# Editing a nanobody against the UPF0102 protein NOR51B_33

Target, NOR51B_33 from Cellvibrionales: MRSEGNQWEIKAASFLRGHGLTIIVQNFTCPFGEIDLIGDDQGVIVFVEVRKRKRSRFGNAASSVGRAKQKKIIRSAAFYLQQHGAMADTHCRFDVIAYDVGADDPDTPKWLRSAFSANAMAHGYQTQ

Starting nanobody (VHH): EVQLVESGGGLVQAGGSLRLSCVASGITGGLDVAAWYRQPPGNERDWVATIIEGITNYADSVKGRFTVSRDNAKNTLYLQMNSLEPEDTATYYCWDLLRRIWGQGTLVTVSS

Predicted complex (target, then binder):
């Protein structure tokens, strides 16, 4: 059965616009992977992963993005920034928008700002 | 401790060639997402070239003359610079995107 992931990305884009982000790109694709949304938050480039939360027997936090996925997103972001000629000087962050399809209000996501970073030392200090 | 050390800079006449090296120590697999920048005397750092897992891109000013490559066995990033011009005179820096670490730089001087 195919996923309908695009509807959640469209909802996330509308949510982020309502909170002041300019959406630059949706569904950015490159040789290293994909980025769901790229936005601009007052001069900071925001790379956004949109997640549809499943019921979890593990108590899995909606904010958690595995290290392998984080690495793909970071490499894809590097590719994006290189195309715009500002890799080292560009302020950026990596956010997660998480939807809980089993919740009473499934249209309101959790917005996890700076959910992970390109700096491996800072990665483990994110609070849920 | 992670360190990047550039080498291979020097004085060269216009039209000449140099090969710069950047060695990453303290980690395995460093420089798989990396770049070269340069800072001409009295100016800001300018992007030169990027390598992301074998895919390369170059600034227009160096395209066709410079080649970036990586030797995985030596954990070393290279910049081969051909057909050098006086405008290429700069301190050249290696940059590791994932760790946001600069090297100390190596000076290239191209005389006319």
């Amino acid at each position: 059965m195919r996923s309908e992931g695009n509807q959640w990305e469209i909802k996330a884009a509308s949510f982020l616009r309502g909170h002041g982000l300019t959406i630059i790109v949706q569904n950015f694709t490159c040789p290293f992977g994909e980025i769901d949304l790229i936005g601009d938050d007052q001069g900071v480039i925001v790379f956004v992963e949109v997640r549809k939360r499943k019921r979890s027997r593990f108590g899995n936090a909606a904010s958690s993005v595995g290290r392998a996925k984080q690495k793909k997103i970071i490499r894809s972001a590097a590719f994006y920034l290189q195309q715009h000629g500002a890799m080292a000087d560009t302020h950026c962050r990596f956010d997660v928008i998480a939807y809980d399809v089993g919740a009473d209000d499934p249209d309101t996501p959790k917005w996890l700002r700076s959910a992970f970073s390109a700096n491996a030392m800072a990665h483990g200090y994110q609070t849920q | 401790e992670v360190q990047l050390v550039e080498s291979g800079g020097g004085l060269v006449q216009a039209g000449g060639s140099l090969r710069l090296s950047c060695v990453a120590s303290g980690i395995t697999g460093g420089l798989d997402v990396a770049a070269w920048y340069r800072q001409p005397p009295g100016n800001e750092r300018d992007w030169v070239a990027t390598i992301i897992e074998g895919i390369t891109n170059y600034a227009d000013s160096v395209k066709g003359r410079f080649t970036v490559s990586r030797d995985n066995a030596k954990n070393t990033l290279y910049l081969q610079m051909n057909s050098l011009e006086p405008e290429d005179t700069a301190t050249y820096y290696c940059w590791d995107l994932l760790r946001r670490i600069w090297g100390q730089g190596t000076l290239v001087t191209v005389s006319s």

The site centred on a target helix carrying Ile74, Arg75, Ala78, Phe79 and Gln82, flanked by loop residues Phe32, Met87 and Ala88. The nanobody's CDR2 covered Phe32 and much of the helix, with its Glu53 forming a salt bridge to target Arg75. CDR3 reached target Ile74, Ala78, Met87 and Ala88, and the binder's framework residues Tyr37 and Trp102 also met Ala88.

All structures and binding effects described here were computed, and none was measured. Numbering runs sequentially along each chain and follows no antibody scheme. Every edit was made in the binder, starting from the reference, meaning the best design up to that point.

## Trial 1: Glu53Asp and Trp95Lys

Glu53Asp with Trp95Lys left predicted binding about the same, so the starting design remained the reference. The shorter acid in CDR2 still formed the salt bridge with target Arg75. In CDR3, Trp95 had rested against target Ala88, whereas lysine hydrogen-bonded to that residue's backbone, and the binder shifted. One interaction may have compensated for the other.

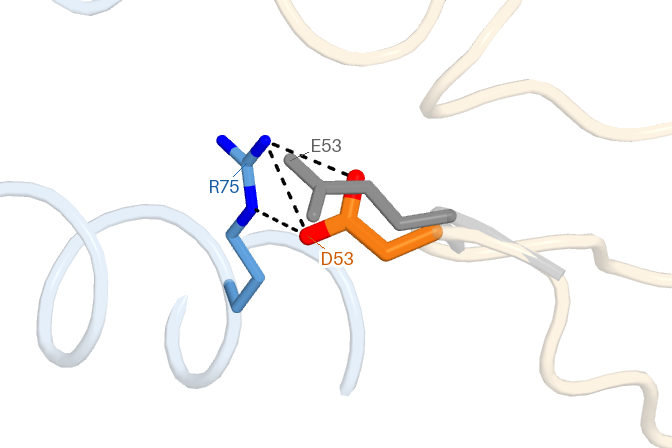
Glu53Asp beside target Arg75, with the old binder laid onto the new pose, the old side chain in gray, the new in orange and the target in blue. Throughout, dashed lines are the polar contacts of just the one model drawn; a bond that most other predictions lack is treated as absent in the text.

## Trial 2: Val33Ile and Asn57Ser

Val33Ile and Asn57Ser were predicted to strengthen binding, and both were carried forward. In CDR1, Val33 had grazed target Arg75 and Ala78, and isoleucine only brushed Ala78. In CDR2, Asn57 had packed against and hydrogen-bonded to target Gln82, while serine found no lasting partner. The binder also repositioned, but these local contacts do not explain the gain.

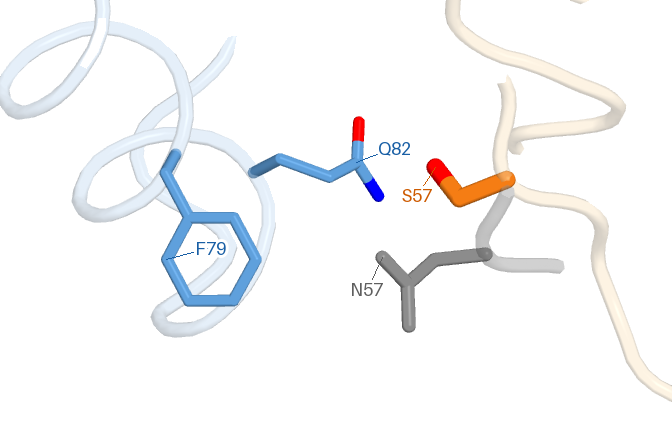
Asn57Ser with target Phe79 and Gln82.

## Trial 3: Ile52Arg and Ile101Thr

The variant carrying Ile52Arg and Ile101Thr was predicted to bind far worse. Ile52 in CDR2 had sat on a hydrophobic patch of target Phe32, Ala78 and Phe79, while Ile101 in CDR3 had no consistent contact. The variant could not be placed reliably. Burying a long, charged side chain in that patch is the likelier cause, although the edits were not separated.

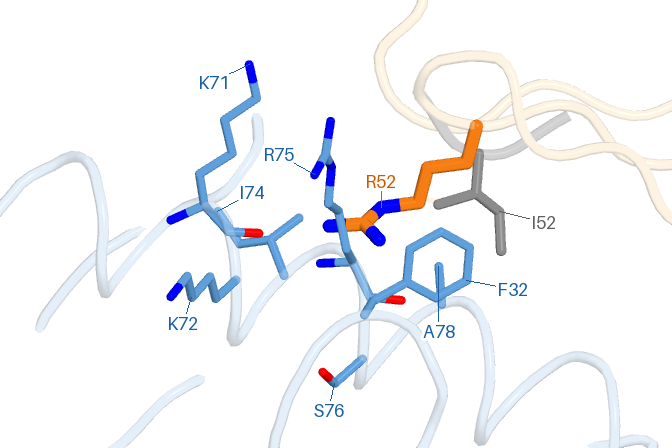
Ile52Arg laid onto the earlier design's pose, near target Phe32, Ile74, Arg75 and Ala78.

## Trial 4: Ile52Ala and Arg100Ser

Predicted binding also weakened sharply with Ile52Ala and Arg100Ser, and the complex's geometry became uncertain. Alanine would cover much less of the hydrophobic patch than isoleucine had. Arg100 in CDR3 had hydrogen-bonded to the backbone of target Ala88 and Thr90, which serine is probably too short to reach. Either loss could have mattered.

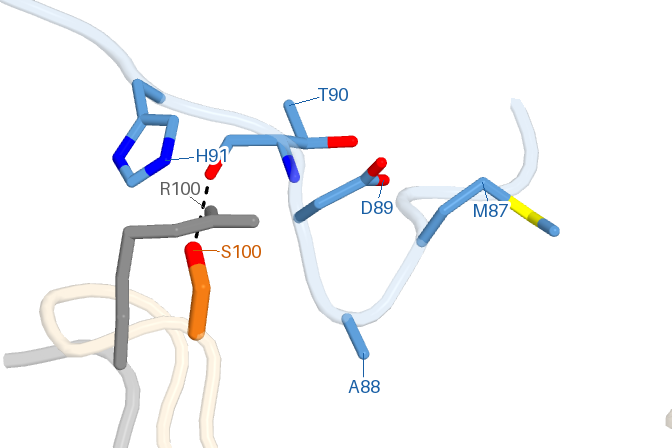
Arg100Ser beside the target loop from Met87 to His91.

## Trial 5: Thr50Ile and Glu53Gln

Together, Thr50Ile and Glu53Gln were predicted to weaken binding. In the reference, Thr50 in CDR2 hydrogen-bonded to target Gln82, and Glu53 paired with target Arg75. No dependable structure emerged for the variant, but the chemistry suggests two costs: isoleucine lacks threonine's hydroxyl, and glutamine keeps glutamate's shape without its charge.

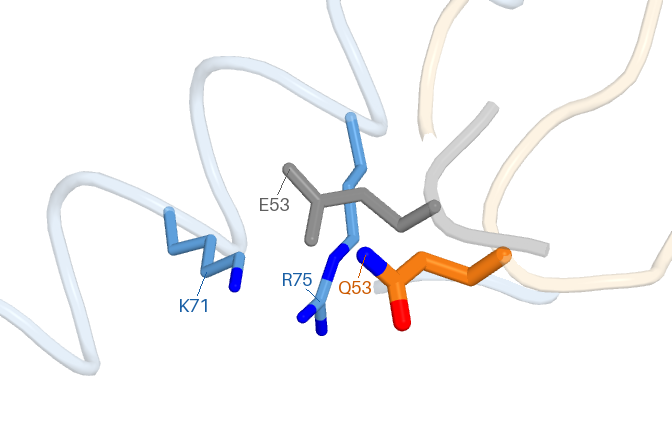
Glu53Gln with target Lys71 and Arg75.

## Trial 6: Glu53Asp and Ile55Met

With Glu53Asp and Ile55Met, the nanobody was predicted to bind better and became the reference. Asp53 preserved the salt bridge to target Arg75. Nearby in CDR2, Ile55 had touched only target Phe32, whereas methionine reached both Phe32 and Phe79. Its longer, flexible, sulfur-containing side chain suits aromatic surfaces and plausibly supplied the gain, though it was not tested alone.

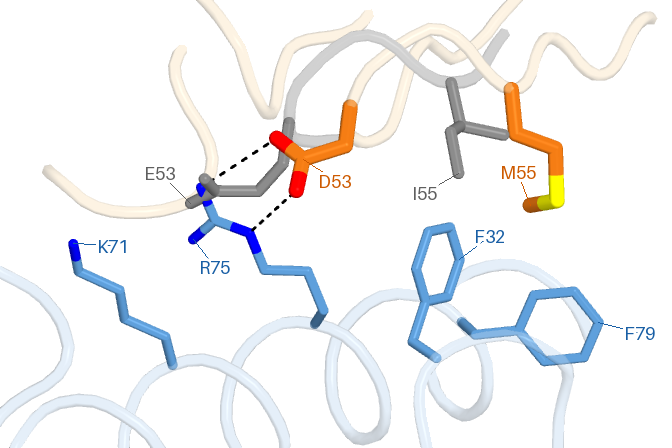
Glu53Asp and Ile55Met with target Phe32, Lys71, Arg75 and Phe79.

## Trial 7: Ile52Arg and Trp95Phe

Combining Ile52Arg with Trp95Phe was predicted to weaken binding greatly. In this reference, Ile52 lay against target Phe32, Arg75, Ala78 and Phe79, and Trp95 against target Ala88. The variant's position was unresolved. Arginine would bring a positive charge onto a nonpolar patch beside the target's own Arg75, and the smaller ring at 95 may have added to the cost.

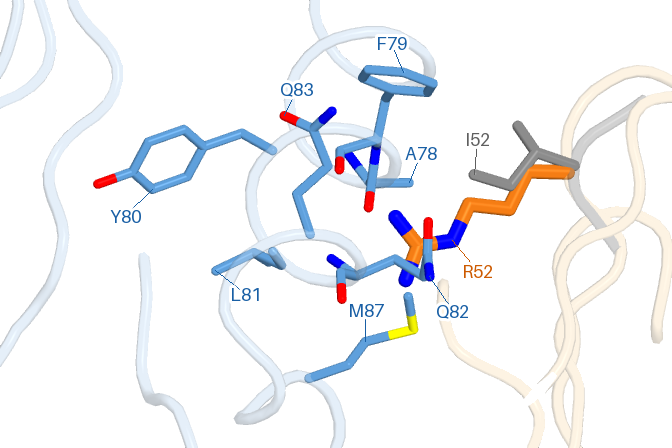
Ile52Arg laid onto the earlier design's pose, with target Ala78, Phe79, Gln82 and Met87.

## Trial 8: Ile52Phe and Met55Asp

Ile52Phe plus Met55Asp gave far worse predicted binding, with no trustworthy arrangement of the two proteins. Both original side chains had contacted target Phe32 and Phe79. Aspartate is a poor partner for those ring faces, and phenylalanine, although hydrophobic, may have been too bulky for the space at 52.

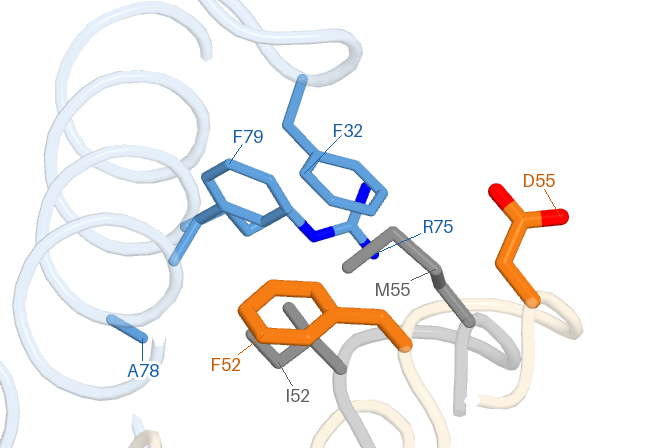
Ile52Phe and Met55Asp with target Phe32, Arg75, Ala78 and Phe79.

## Trial 9: Trp95Ile and Arg100Glu

The CDR3 edits Trp95Ile and Arg100Glu were predicted to weaken binding severely. Trp95 had covered target Ala88, while Arg100 had only skimmed target Ala88, Thr90, His91, Cys92 and Asn119. Without a credible model of the new complex, the cause is tentative. Isoleucine offers less surface than tryptophan, and glutamate cannot donate hydrogen bonds to backbone carbonyls as arginine can.

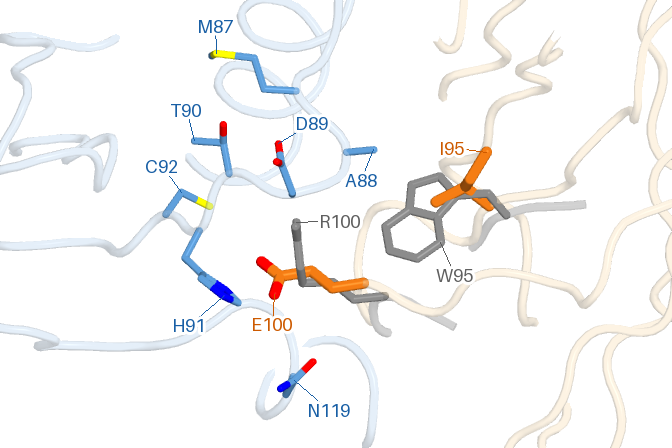
Arg100Glu and Trp95Ile with target Met87 through Cys92 and Asn119.

## Trial 10: Asp32Glu

Asp32Glu alone made essentially no difference to predicted binding and was not kept. Neither acid at this CDR1 position held a persistent contact with the target, so an extra methylene presumably had little to act on.

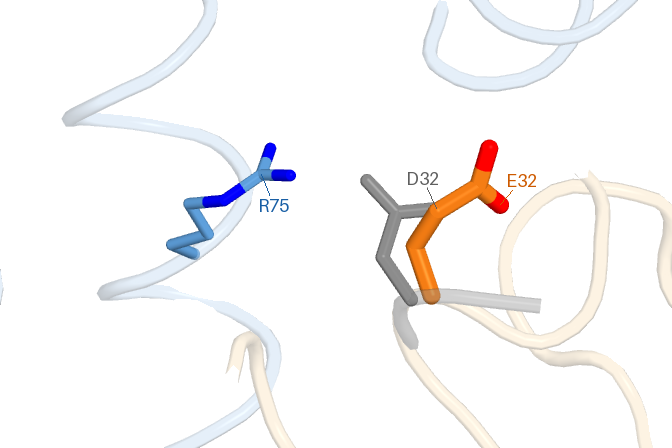
Asp32Glu with target Arg75.

## Trial 11: Asp53Leu and Ser57Thr

The design with Asp53Leu and Ser57Thr was predicted to bind much worse. Leucine lay against target Lys71 and Arg75 but could not replace the salt bridge, and threonine lost serine's faint contact with target Gln82. Elsewhere, binder Tyr37 stopped packing against target Ala88, as did binder Thr50 against target Met87. The result suggests that nonpolar contact with Arg75 is no substitute for pairing with its charge.

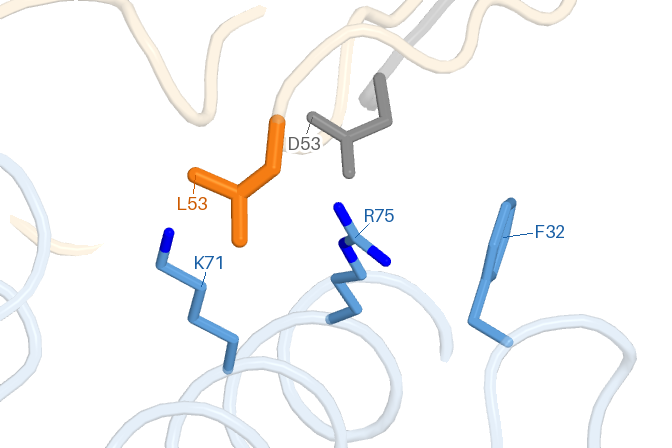
Asp53Leu with target Phe32, Lys71 and Arg75.

## Trial 12: Ser57Tyr and Trp95Val

Ser57Tyr and Trp95Val were predicted to weaken binding. Where serine had just reached target Gln82, tyrosine settled against target Phe32 and Phe79, and valine kept the contact with target Ala88. The binder moved, however: its Tyr37 lost both packing and a hydrogen bond with Ala88, and its Thr50 left target Met87. The new aromatic contacts apparently did not repay those losses.

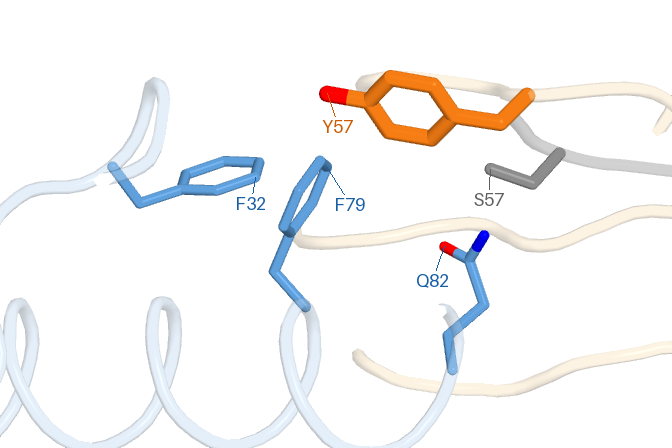
Ser57Tyr with target Phe32, Phe79 and Gln82.

## Trial 13: Asp32Met and Arg100Trp

Predicted binding was worse after Asp32Met and Arg100Trp. Binder position 32 still had no stable partner. Tryptophan replaced arginine's glancing contacts with packing against target Leu81, Thr90, His91 and Cys92, plus a hydrogen bond to the Thr90 backbone.

The binder shifted, and its Trp95 gained target Leu81. Its Tyr37 left target Ala88 to hydrogen-bond with the Gln82 backbone, and its Thr50 lost target Met87. As in trial 12, a large ring may have won local contacts at the expense of the overall fit.

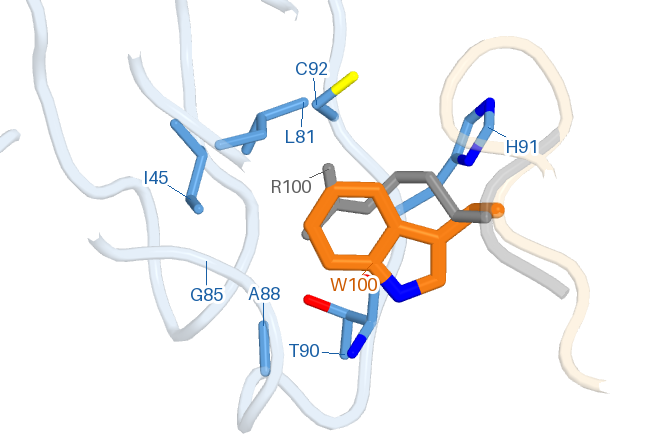
Arg100Trp with target Leu81, Thr90, His91 and Cys92, the old binder laid onto the new pose.

## Trial 14: Ile33Val and Asp53Tyr

Pairing Ile33Val with Asp53Tyr was predicted to weaken binding drastically, and no clear binding mode emerged. Both original residues had leaned on target Arg75, with Asp53 also supplying the salt bridge. Losing that charge is a likely contributor, consistent with the glutamine and leucine variants, though the smaller valine may share responsibility.

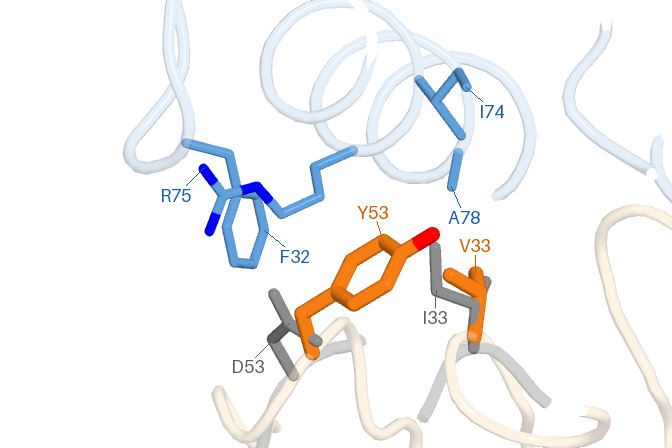
Asp53Tyr and Ile33Val with target Phe32, Ile74, Arg75 and Ala78.

## Trial 15: Ile33Val and Ile52Phe

The Ile33Val and Ile52Phe variant was predicted to bind worse. Valine retained only a marginal contact with target Arg75, while Phe52 met the same four target residues as isoleucine. Binder Leu97 gained target Gln82, and binder Leu98 gained Arg75. Against that, the binder lost Tyr37's hydrogen bond to target Ala88, Trp47's contact with Gln82 and Thr50's with Met87. The larger ring may have disturbed how the neighbouring surface sat.

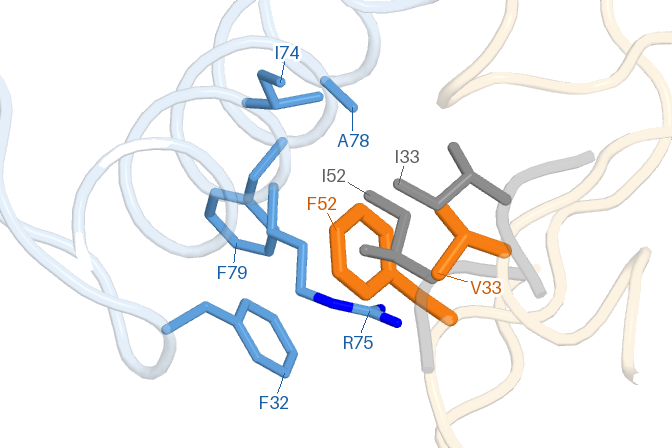
Ile52Phe and Ile33Val with target Phe32, Arg75, Ala78 and Phe79.

## Trial 16: Asp32Met and Met55Tyr

Asp32Met with Met55Tyr was predicted to bind about as well as the reference, which stayed in place. Unlike aspartate, Met32 reached target Tyr125, and Tyr55 covered target Phe32 and Phe79 as methionine had. Position 55 therefore seems to tolerate an aromatic side chain, although the pair brought no net benefit.

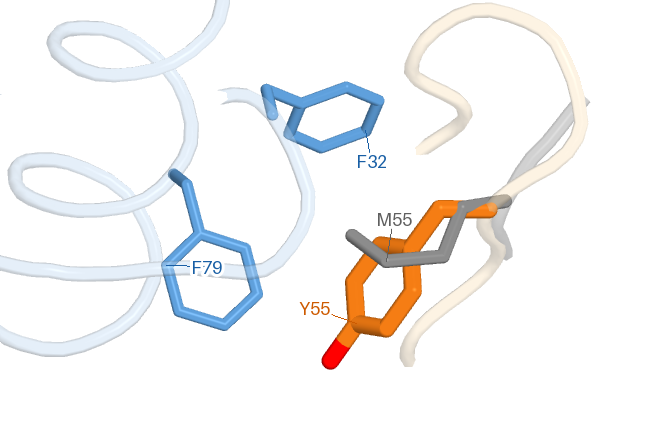
Met55Tyr with target Phe32 and Phe79.

## Trial 17: Leu97Phe

Leu97Phe was predicted to strengthen binding greatly and was carried forward. Leucine at this CDR3 position had contacted target Ala78 and Met87. Phenylalanine kept both and added Ile74 and Leu81, spanning successive turns of the target helix.

Hydrogen bonds also appeared from binder Trp47 and Thr50 to target Gln82, and between the backbones of binder Leu98 and target Asn119. Because the edit came alone, the gain belongs to it. The ring probably filled a hydrophobic space that leucine had only partly occupied, helping the rest of the interface settle.

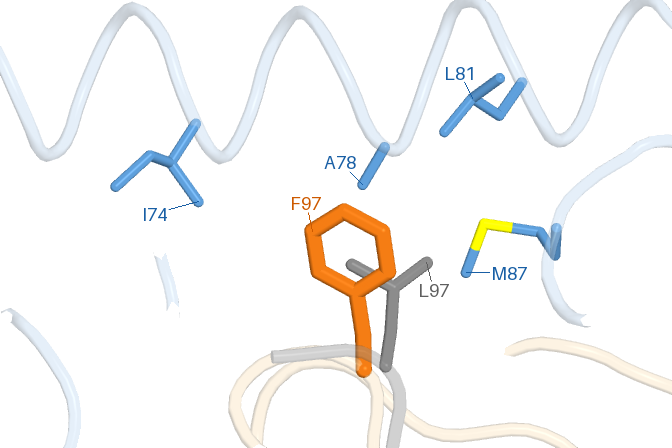
Leu97Phe with target Ile74, Ala78, Leu81 and Met87.

## Trial 18: Asp53Glu and Ser57Asn

Restoring two starting residues through Asp53Glu and Ser57Asn left predicted binding roughly unchanged, and neither was kept. Glutamate maintained the salt bridge to target Arg75 and also touched target Phe32. Asparagine sat more closely against target Gln82 than serine had, while binder Trp47 lost its hydrogen bond there. These changes may have offset each other.

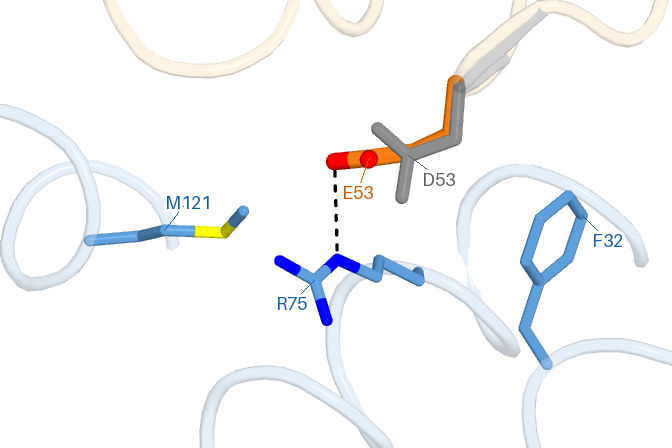
Asp53Glu with target Phe32, Arg75 and Met121.

## The resulting design: Val33Ile, Glu53Asp, Ile55Met, Asn57Ser and Leu97Phe

The best design came from trial 17 and was predicted to bind far better than the starting nanobody.

Its sequence: EVQLVESGGGLVQAGGSLRLSCVASGITGGLDIAAWYRQPPGNERDWVATIIDGMTSYADSVKGRFTVSRDNAKNTLYLQMNSLEPEDTATYYCWDFLRRIWGQGTLVTVSS

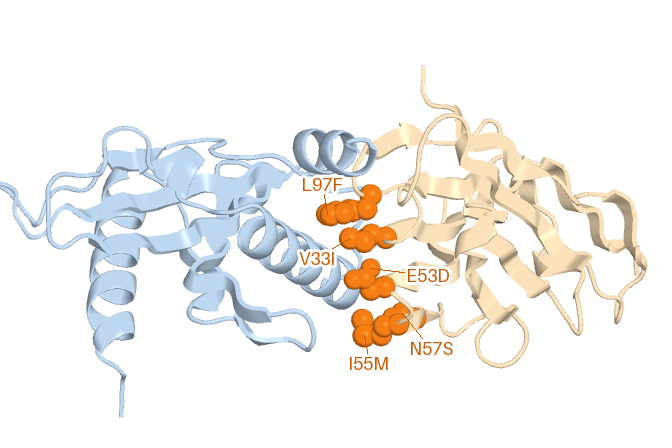
The whole final complex, with the target in pale blue, the binder in pale orange and side chains that differ from the start as orange spheres.

## What this target wants from a binder

The predictions favor well-fitted hydrophobic side chains along the target helix. The clearest case was phenylalanine at binder position 97, covering target Ile74, Ala78, Leu81 and Met87. Over target Phe32 and Phe79, they favor isoleucine at 52 and methionine at 55, with tyrosine apparently tolerated at 55. Target Arg75 was best served by either acid at 53, with binder Ile33 alongside.

Around that core, the favored design had Trp47 and Thr50 hydrogen-bonding to target Gln82, while Tyr37, Trp95, Arg100 and Trp102 held the target loop around Ala88. Binder Leu98, Arg99 and CDR1 residues 26 to 28 engaged the target's helical stretch from Ala118 to Gln126, though no edit tested them.

The predictions argue against arginine, alanine or phenylalanine at 52, an uncharged residue at 53, and aspartate at 55. They also disfavored large rings at 57 or 100, which came with Tyr37 leaving target Ala88. All of these warnings rest on paired edits, so they are less certain than the predicted benefit of Phe97.